Designing a minibinder against Finegoldia magna thymidylate kinase

Target sequence: MFITFEGPDGSGKSTIIQKVYDYLIENNYDVIKTREPGGSPIAEKIRNLILDTENIKMGYRTEALLYAASRAQHVEETILPALNENKIVLCDRFLISSLAYQGVGRGLGIENVRNINEFAINGVFPDFVLFFDVDPITTLKRKSSLDTADRLEKEGNNFHERVYNGYKEILNSEKNIEIIDATQSVEDVFSQCIEVLKRRNVL

Starting binder sequence: MTERERRAVERRRLRRQIRPVVELMAMVKAMQSQVPIAGGPDDSPEINARFDAKWEEFRAELRGLEAQLAAV

In silico complex, binder last:
């Protein structure tokens, strides 16, 4: 069973993944937790290239290809072996993250990014996706806005808004998506995830 | 060239220097937004600290340019 966790940054996704992982361990399931970019030795080296502040001027096509390369190695080295051992794989970000962030956020085109990533994953798709639905932009304006730092927060917010709208566009055409209302408490969000696991016969 | 025209040219020059710095700061935030927080020991806090430091470096450069622009 391959389950991916997708959604905007700050959605509480990582906290919930840990709670789901702990729940499955406590109930004697054979489960691994992983994340992208990275998740295996060579994939971690690629993560270091992507997330290196000295590489801030990295081209968008290069970025997209490096994410796909990290994903290819992660699938081959960690995800597929675990699935072949009948383990549950919980993955923080996967294909849909690249479609949203690179395809829409960077303007590379969803289908262009899909093509390189479908090659990279080599037929290893998630059984379903948990999408953590919260609009990172509409919930927050906790600042005063008279200096240039506020302008830069607004530019970052524009990227996040494009990405969130991109997720909505992408999910309209995707199958096996489970929507989690990430505006609720941690306990309610966790309960929603457990309900999905029961309905999807993971539990 | 009049003094008013000289100031307009200088303001335009400074704005041309400001724009790339603003774009770099936005790029730092966009890259940082893709760093997941995984459980257990990983490099996410260290990576986030590096992005915060880079952002502050550009912010200091921007404040310097804005001070120059205000003095025109």

Every structure here is computed rather than measured, so read each effect on binding as a prediction.

Step 1. The starting binder has no reliable pose from which to read contacts. What verdict describes the binding consequence of Met31Gln, Ser33Ala and Gln34Met, all in its first helix? Prediction: Improvement. Gln31 hydrogen-bonds to the target backbone at Ile50, Asp52 and Ile56, Ala33 meets target Phe159, and Met34 nestles among target Tyr67, Tyr101, Arg106 and Phe159. The swaps probably anchor the helix, though none can be credited alone. This design becomes the current lead.

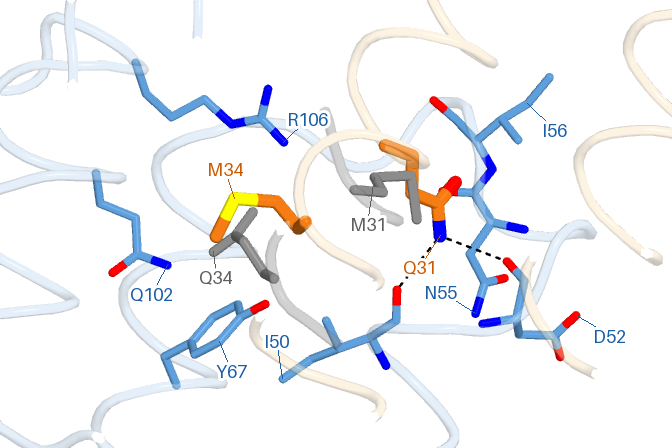
Gln34Met and Met31Gln, with old side chains gray, new ones orange, and target residues including Ile50, Ile56 and Tyr67 blue. Only one of the repeated predictions is pictured each time, with dashes for its possible hydrogen bonds; the text counts only contacts that most of the models share.

Step 2. Binder Ile37, in the first helix, rests against target Arg93 and Tyr101. In what direction, if any, would Ile37Ala move binding? Prediction: It stays about level, so the lead stands. The packing disappears, but new backbone hydrogen bonds to target Asp9 and Ser14 may compensate.

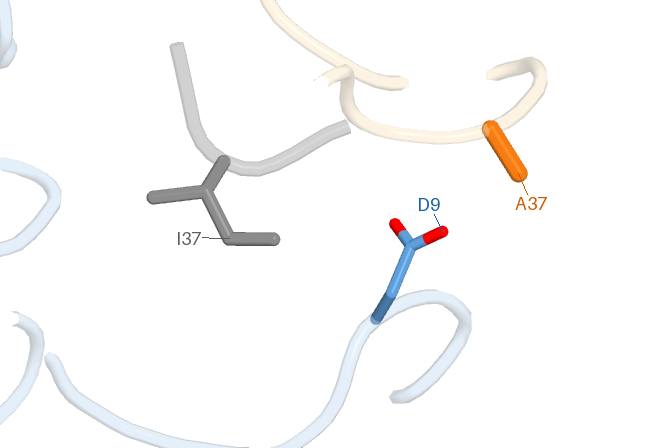
Ile37Ala near target Asp9, with the old binder overlaid on the new pose.

Step 3. In the binder's first helix, Val28 touches target Ile56, Ile37 touches target Arg93 and Tyr101, and Ala38 touches target Pro37, Leu51 and Arg47. Should we expect Val28Lys, Ile37Tyr and Ala38Val together to improve binding? Prediction: No, expect a decline. The binder no longer docks convincingly. Added bulk or charge could be responsible, and the set is dropped.

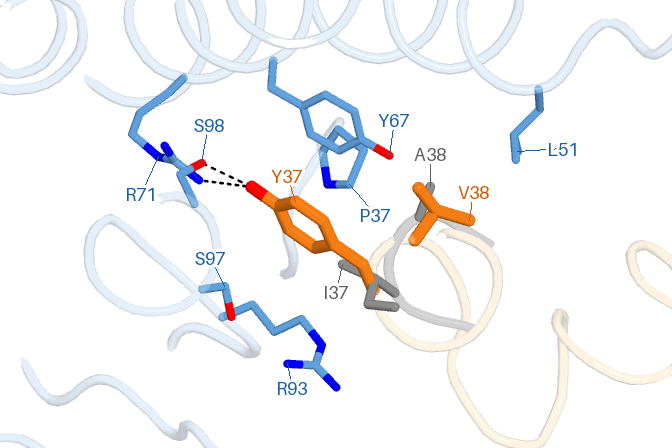
Ile37Tyr and Ala38Val near target Pro37, Leu51, Tyr67 and Arg93.

Step 4. Binder Gln31 bonds to the target backbone at Ile50, Asp52 and Ile56. Is Gln31Gly an improvement on the current lead? Prediction: No, probably a setback. The pose becomes uncertain, perhaps because glycine gives up those bonds and loosens the helix in a design with little other anchoring.

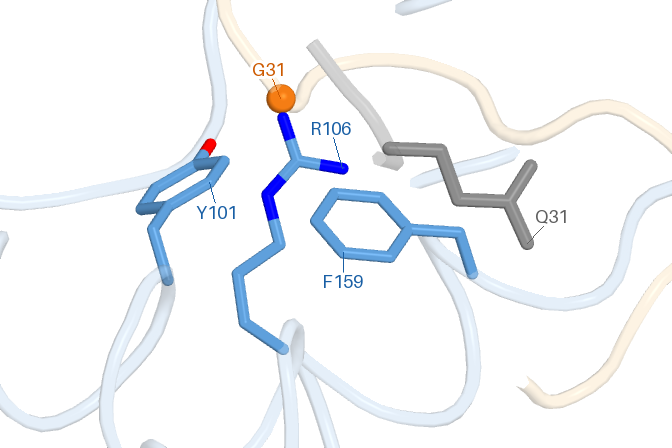
Gln31Gly with target Tyr101, Arg106 and Phe159, the old binder overlaid on the new pose.

Step 5. Binder Met27, in the first helix, lies against target Ile56 and Lys57. How would binding shift with Met27Phe? Prediction: It would likely weaken sharply. No dependable pose emerges, suggesting that a rigid ring cannot fit where flexible methionine does.

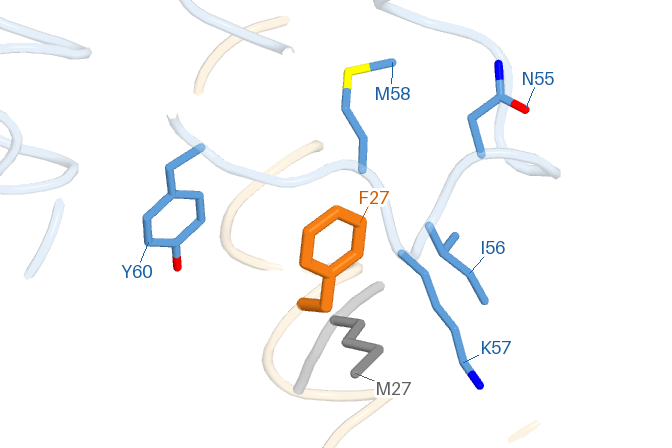
Met27Phe beside target Ile56, Lys57 and Tyr60.

Step 6. Binder Ala38 sits against target Pro37 and Leu51, and its backbone bonds to target Arg47. Which word sums up the effect of Ala38Arg? Prediction: Decline. The arginine finds no lasting partner, and binder Asp43 loses its salt bridge to target Arg47. A long, charged side chain seems ill suited to this snug, nonpolar spot.

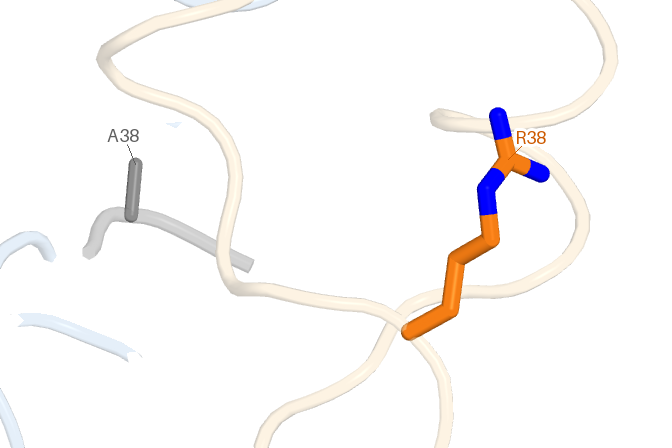
Ala38Arg, with the old binder overlaid on the new pose and no target residue close enough to draw.

Step 7. Binder Gln31 grips the target backbone at Ile50, Asp52 and Ile56. Which way, if any, would Gln31Tyr move binding? Prediction: Neither way, and glutamine stays. Tyrosine keeps the bond to target Ile50 and leans on that residue, Asn55, Ile56 and Met58, apparently trading hydrogen bonds for packing.

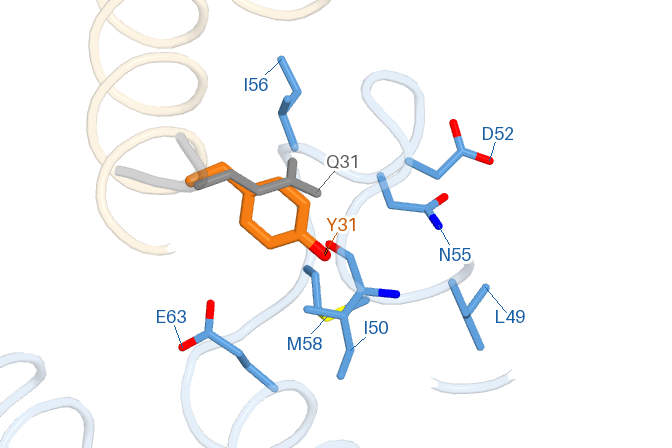
Gln31Tyr among target Ile50, Asn55, Ile56 and Met58.

Step 8. Binder Ile37 touches target Arg93 and Tyr101. In the binder's second helix, Phe51 touches target Leu51 and Thr53, and Lys54 pairs with target Glu54. Should Ile37Ala, Phe51Tyr and Lys54Arg together help? Prediction: No, expect no meaningful change. Ala37 retains target Tyr101, Tyr51 retains target Thr53, and Arg54 preserves the salt bridge while bonding to the Thr53 backbone. Gains and losses may cancel, and none of the swaps is kept.

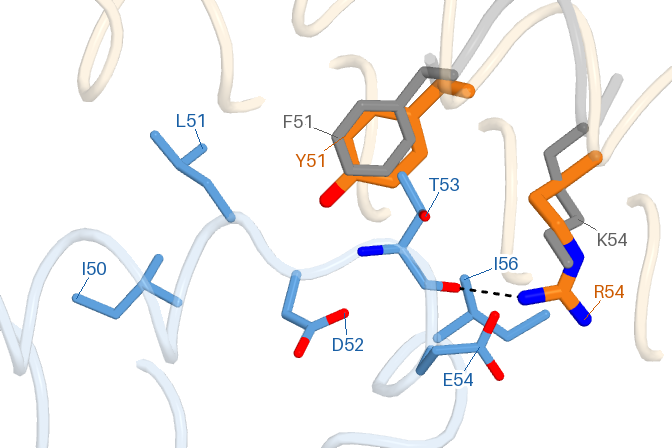
Phe51Tyr and Lys54Arg near target Leu51, Thr53 and Glu54.

Step 9. Binder Arg50, in the second helix, only grazes target Thr53. Does Arg50Asp improve on the current lead? Prediction: No, roughly equal. Aspartate is just as peripheral, which probably explains why reversing the charge matters so little.

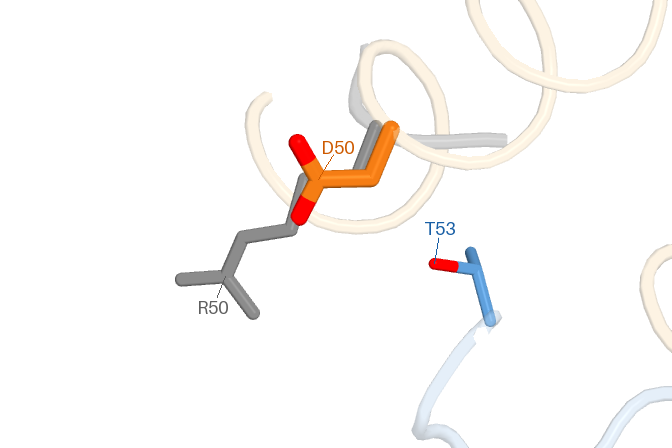
Arg50Asp beside target Thr53.

Step 10. Binder Met34 lies among target Tyr67, Tyr101, Arg106 and Phe159. How would binding respond to Met34Tyr? Prediction: It would probably not shift, so methionine remains. Tyrosine keeps those neighbors, adds target Glu63 and Gln102, and bonds to the target backbone at Tyr101 and Gln102. The contacts do not explain why this brings no gain.

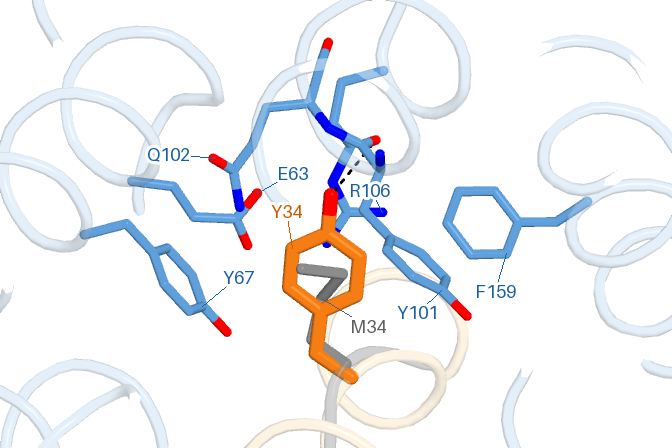
Met34Tyr among target Tyr67, Tyr101, Gln102 and Phe159.

Step 11. Binder Ala38 touches target Pro37 and Leu51 and bonds through its backbone to target Arg47. What effect does Ala38Val have alone? Prediction: None. Valine preserves these contacts and also presses against Arg47, so a compact nonpolar group seems tolerated, and this swap alone does not account for step 3. The lead keeps alanine.

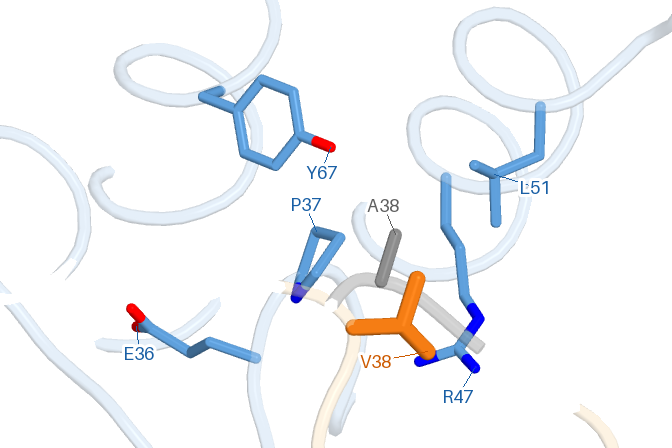
Ala38Val near target Pro37, Arg47 and Leu51.

Step 12. Binder Ile37 still rests on target Arg93 and Tyr101. If we introduce Ile37Met, should the binder improve? Prediction: Yes, a large improvement is expected. Methionine contacts target Tyr67, Ser97, Ser98, Tyr101 and Gln102, while the backbone of binder Pro36 gains a hydrogen bond to target Arg93. The longer, unbranched chain probably fills a recess that isoleucine and alanine cannot reach. This becomes the current lead.

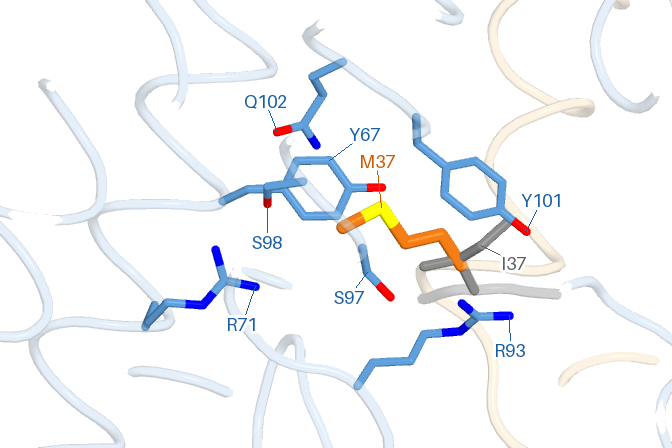
Ile37Met among target Tyr67, Ser97, Ser98, Tyr101 and Gln102.

Step 13. Binder Gln31 still bonds to the target backbone at Ile50, Asp52 and Ile56. With Met37 present, in what direction would Gln31Gly move binding? Prediction: It stays about put. Glycine loses those bonds and merely brushes target Arg106. The contrast with step 4 suggests that Met37 now supplies enough anchoring, though the lead retains glutamine.

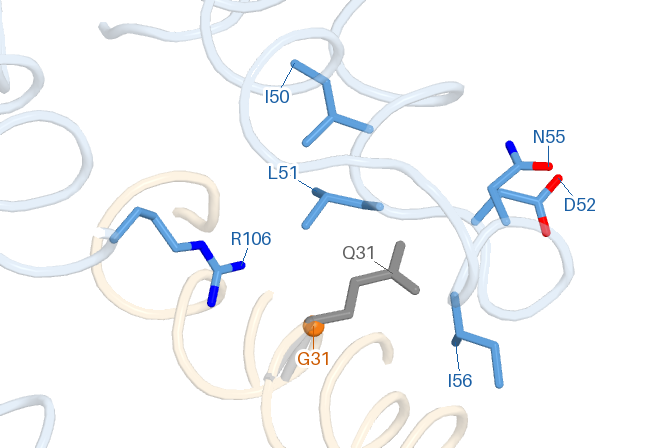
Gln31Gly with target Ile50, Asp52, Ile56 and Arg106.

Step 14. Binder Trp55, in the second helix, covers target Ala149 and Leu152. Is Trp55Phe an improvement on the current lead? Prediction: Yes, a slight one, and the swap is carried forward. Phenylalanine touches the same residues, so the contacts leave the gain unexplained. The smaller ring may simply fit more easily.

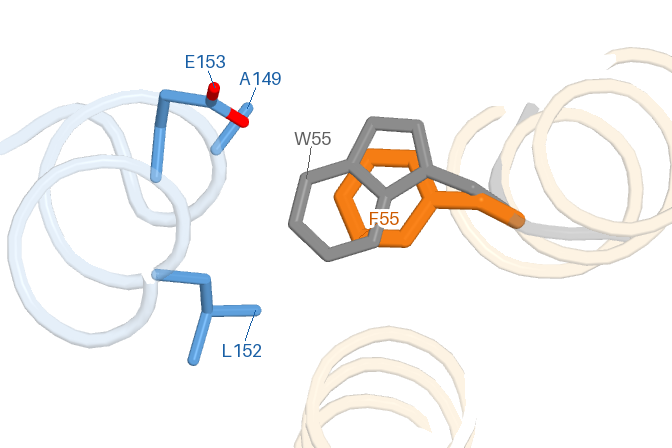
Trp55Phe beside target Ala149, Leu152 and Glu153.

Step 15. Binder Lys29, in the first helix, pairs with target Glu153. Binder Ala38 now touches target Tyr67 as well as Pro37, Leu51 and Arg47, and binder Phe55 covers target Ala149 and Leu152. How would binding shift with Lys29Leu, Ala38Thr and Phe55Tyr? Prediction: It would likely weaken greatly. Leu29 replaces the salt bridge with packing against target Leu152 and Glu153, Thr38 hydrogen-bonds to target Tyr67, and Tyr55 leaves its old packing to bond to the target backbone at Ala149. The lost charge pair or hydroxyls at nonpolar sites could hurt, but their effects cannot be separated.

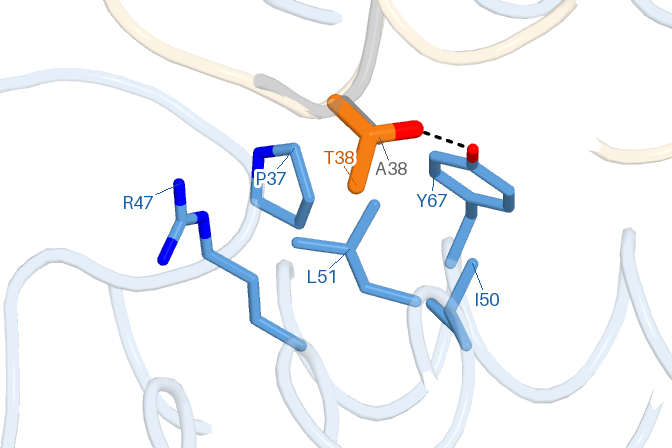
Ala38Thr near target Pro37, Arg47, Leu51 and Tyr67.

Step 16. Binder Met27 spans target Ile56 and Lys57. What verdict describes the consequence of Met27Ile? Prediction: Decline. Isoleucine reaches only Ile56, and binder Gln31 loses its bonds to target Ile50 and Ile56 while gaining one to target Asn55. Together with step 5, this suggests that the site needs both length and flexibility.

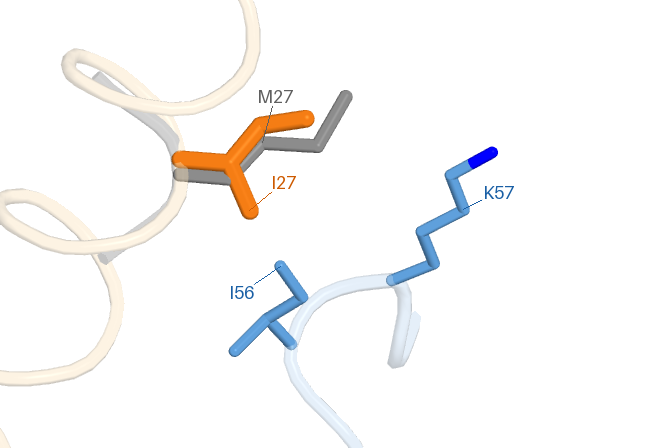
Met27Ile beside target Ile56 and Lys57.

Step 17. Binder Ala38 is tucked against target Pro37, Leu51 and Tyr67. Which way would Ala38Asp move binding? Prediction: Downward. Aspartate relocates to bond with the target backbone at Gly10, Ser11 and Gly12, close to the like charge of target Asp9. Its charge is probably unwelcome in the original nonpolar niche.

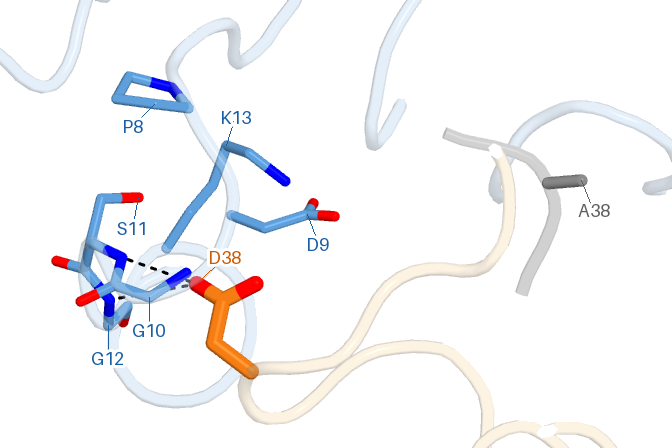
Ala38Asp near target Asp9, Gly10, Ser11 and Gly12, with the old binder overlaid on the new pose.

Step 18. Binder Gln31 holds the target backbone at Ile50, Asp52 and Ile56. Should we expect Gln31Lys to help? Prediction: No, expect little change, and the lead stands. Lysine keeps the bond to target Ile50 and forms a salt bridge with target Glu63, which may offset the bonds it loses.

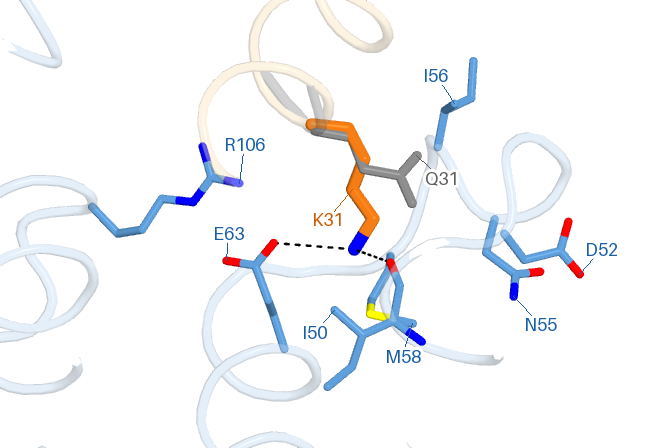
Gln31Lys near target Ile50, Ile56 and Glu63.

Step 19. The methyl group of binder Ala38 faces target Pro37, Leu51 and Tyr67. Does Ala38Ser improve on the current lead? Prediction: No, a step backward. Serine still touches Pro37 and Leu51 but hydrogen-bonds to target Tyr67 instead of packing against it. That bond may not repay the cost of stripping water from the hydroxyl.

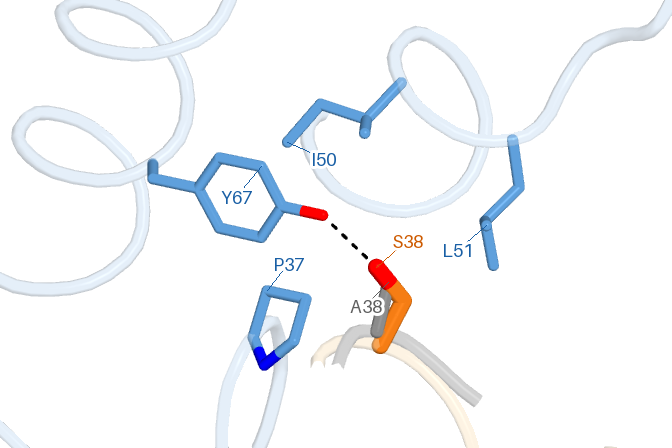
Ala38Ser near target Pro37, Leu51 and Tyr67.

The best design is the lead from step 14, carrying Met31Gln, Ser33Ala, Gln34Met, Ile37Met and Trp55Phe. It is predicted to bind far better than the start, with moderate confidence in its modeled interface.

Final binder sequence: MTERERRAVERRRLRRQIRPVVELMAMVKAQQAMVPMAGGPDDSPEINARFDAKFEEFRAELRGLEAQLAAV

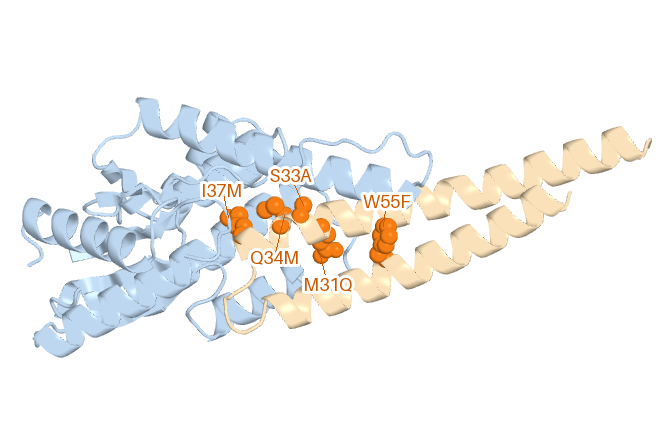
The whole final complex, with the target pale blue, the binder pale orange, and side chains that differ from the start as orange spheres.

The predictions favor a binder anchored by its first helix. The clearest gain comes from long, flexible methionine at position 37, reaching target Tyr67, Ser97, Ser98, Tyr101 and Gln102. Position 27 also prefers methionine, laid across target Ile56 and Lys57, while position 34 accepts methionine or tyrosine among the target's aromatic rings. Position 38 does best small and nonpolar, as alanine or valine. Position 31 is permissive: glutamine, tyrosine and lysine all bond to the target backbone, and even glycine is tolerated once Met37 is present.

On the binder's second helix, the models slightly prefer phenylalanine to tryptophan at position 55, over target Ala149 and Leu152, and are indifferent to reversing the charge at position 50. They argue against phenylalanine or isoleucine at position 27 and against polar or charged side chains at position 38, even those that add a hydrogen bond. Keeping binder Lys29 paired with target Glu153 looks prudent, although that residue is changed only alongside other swaps.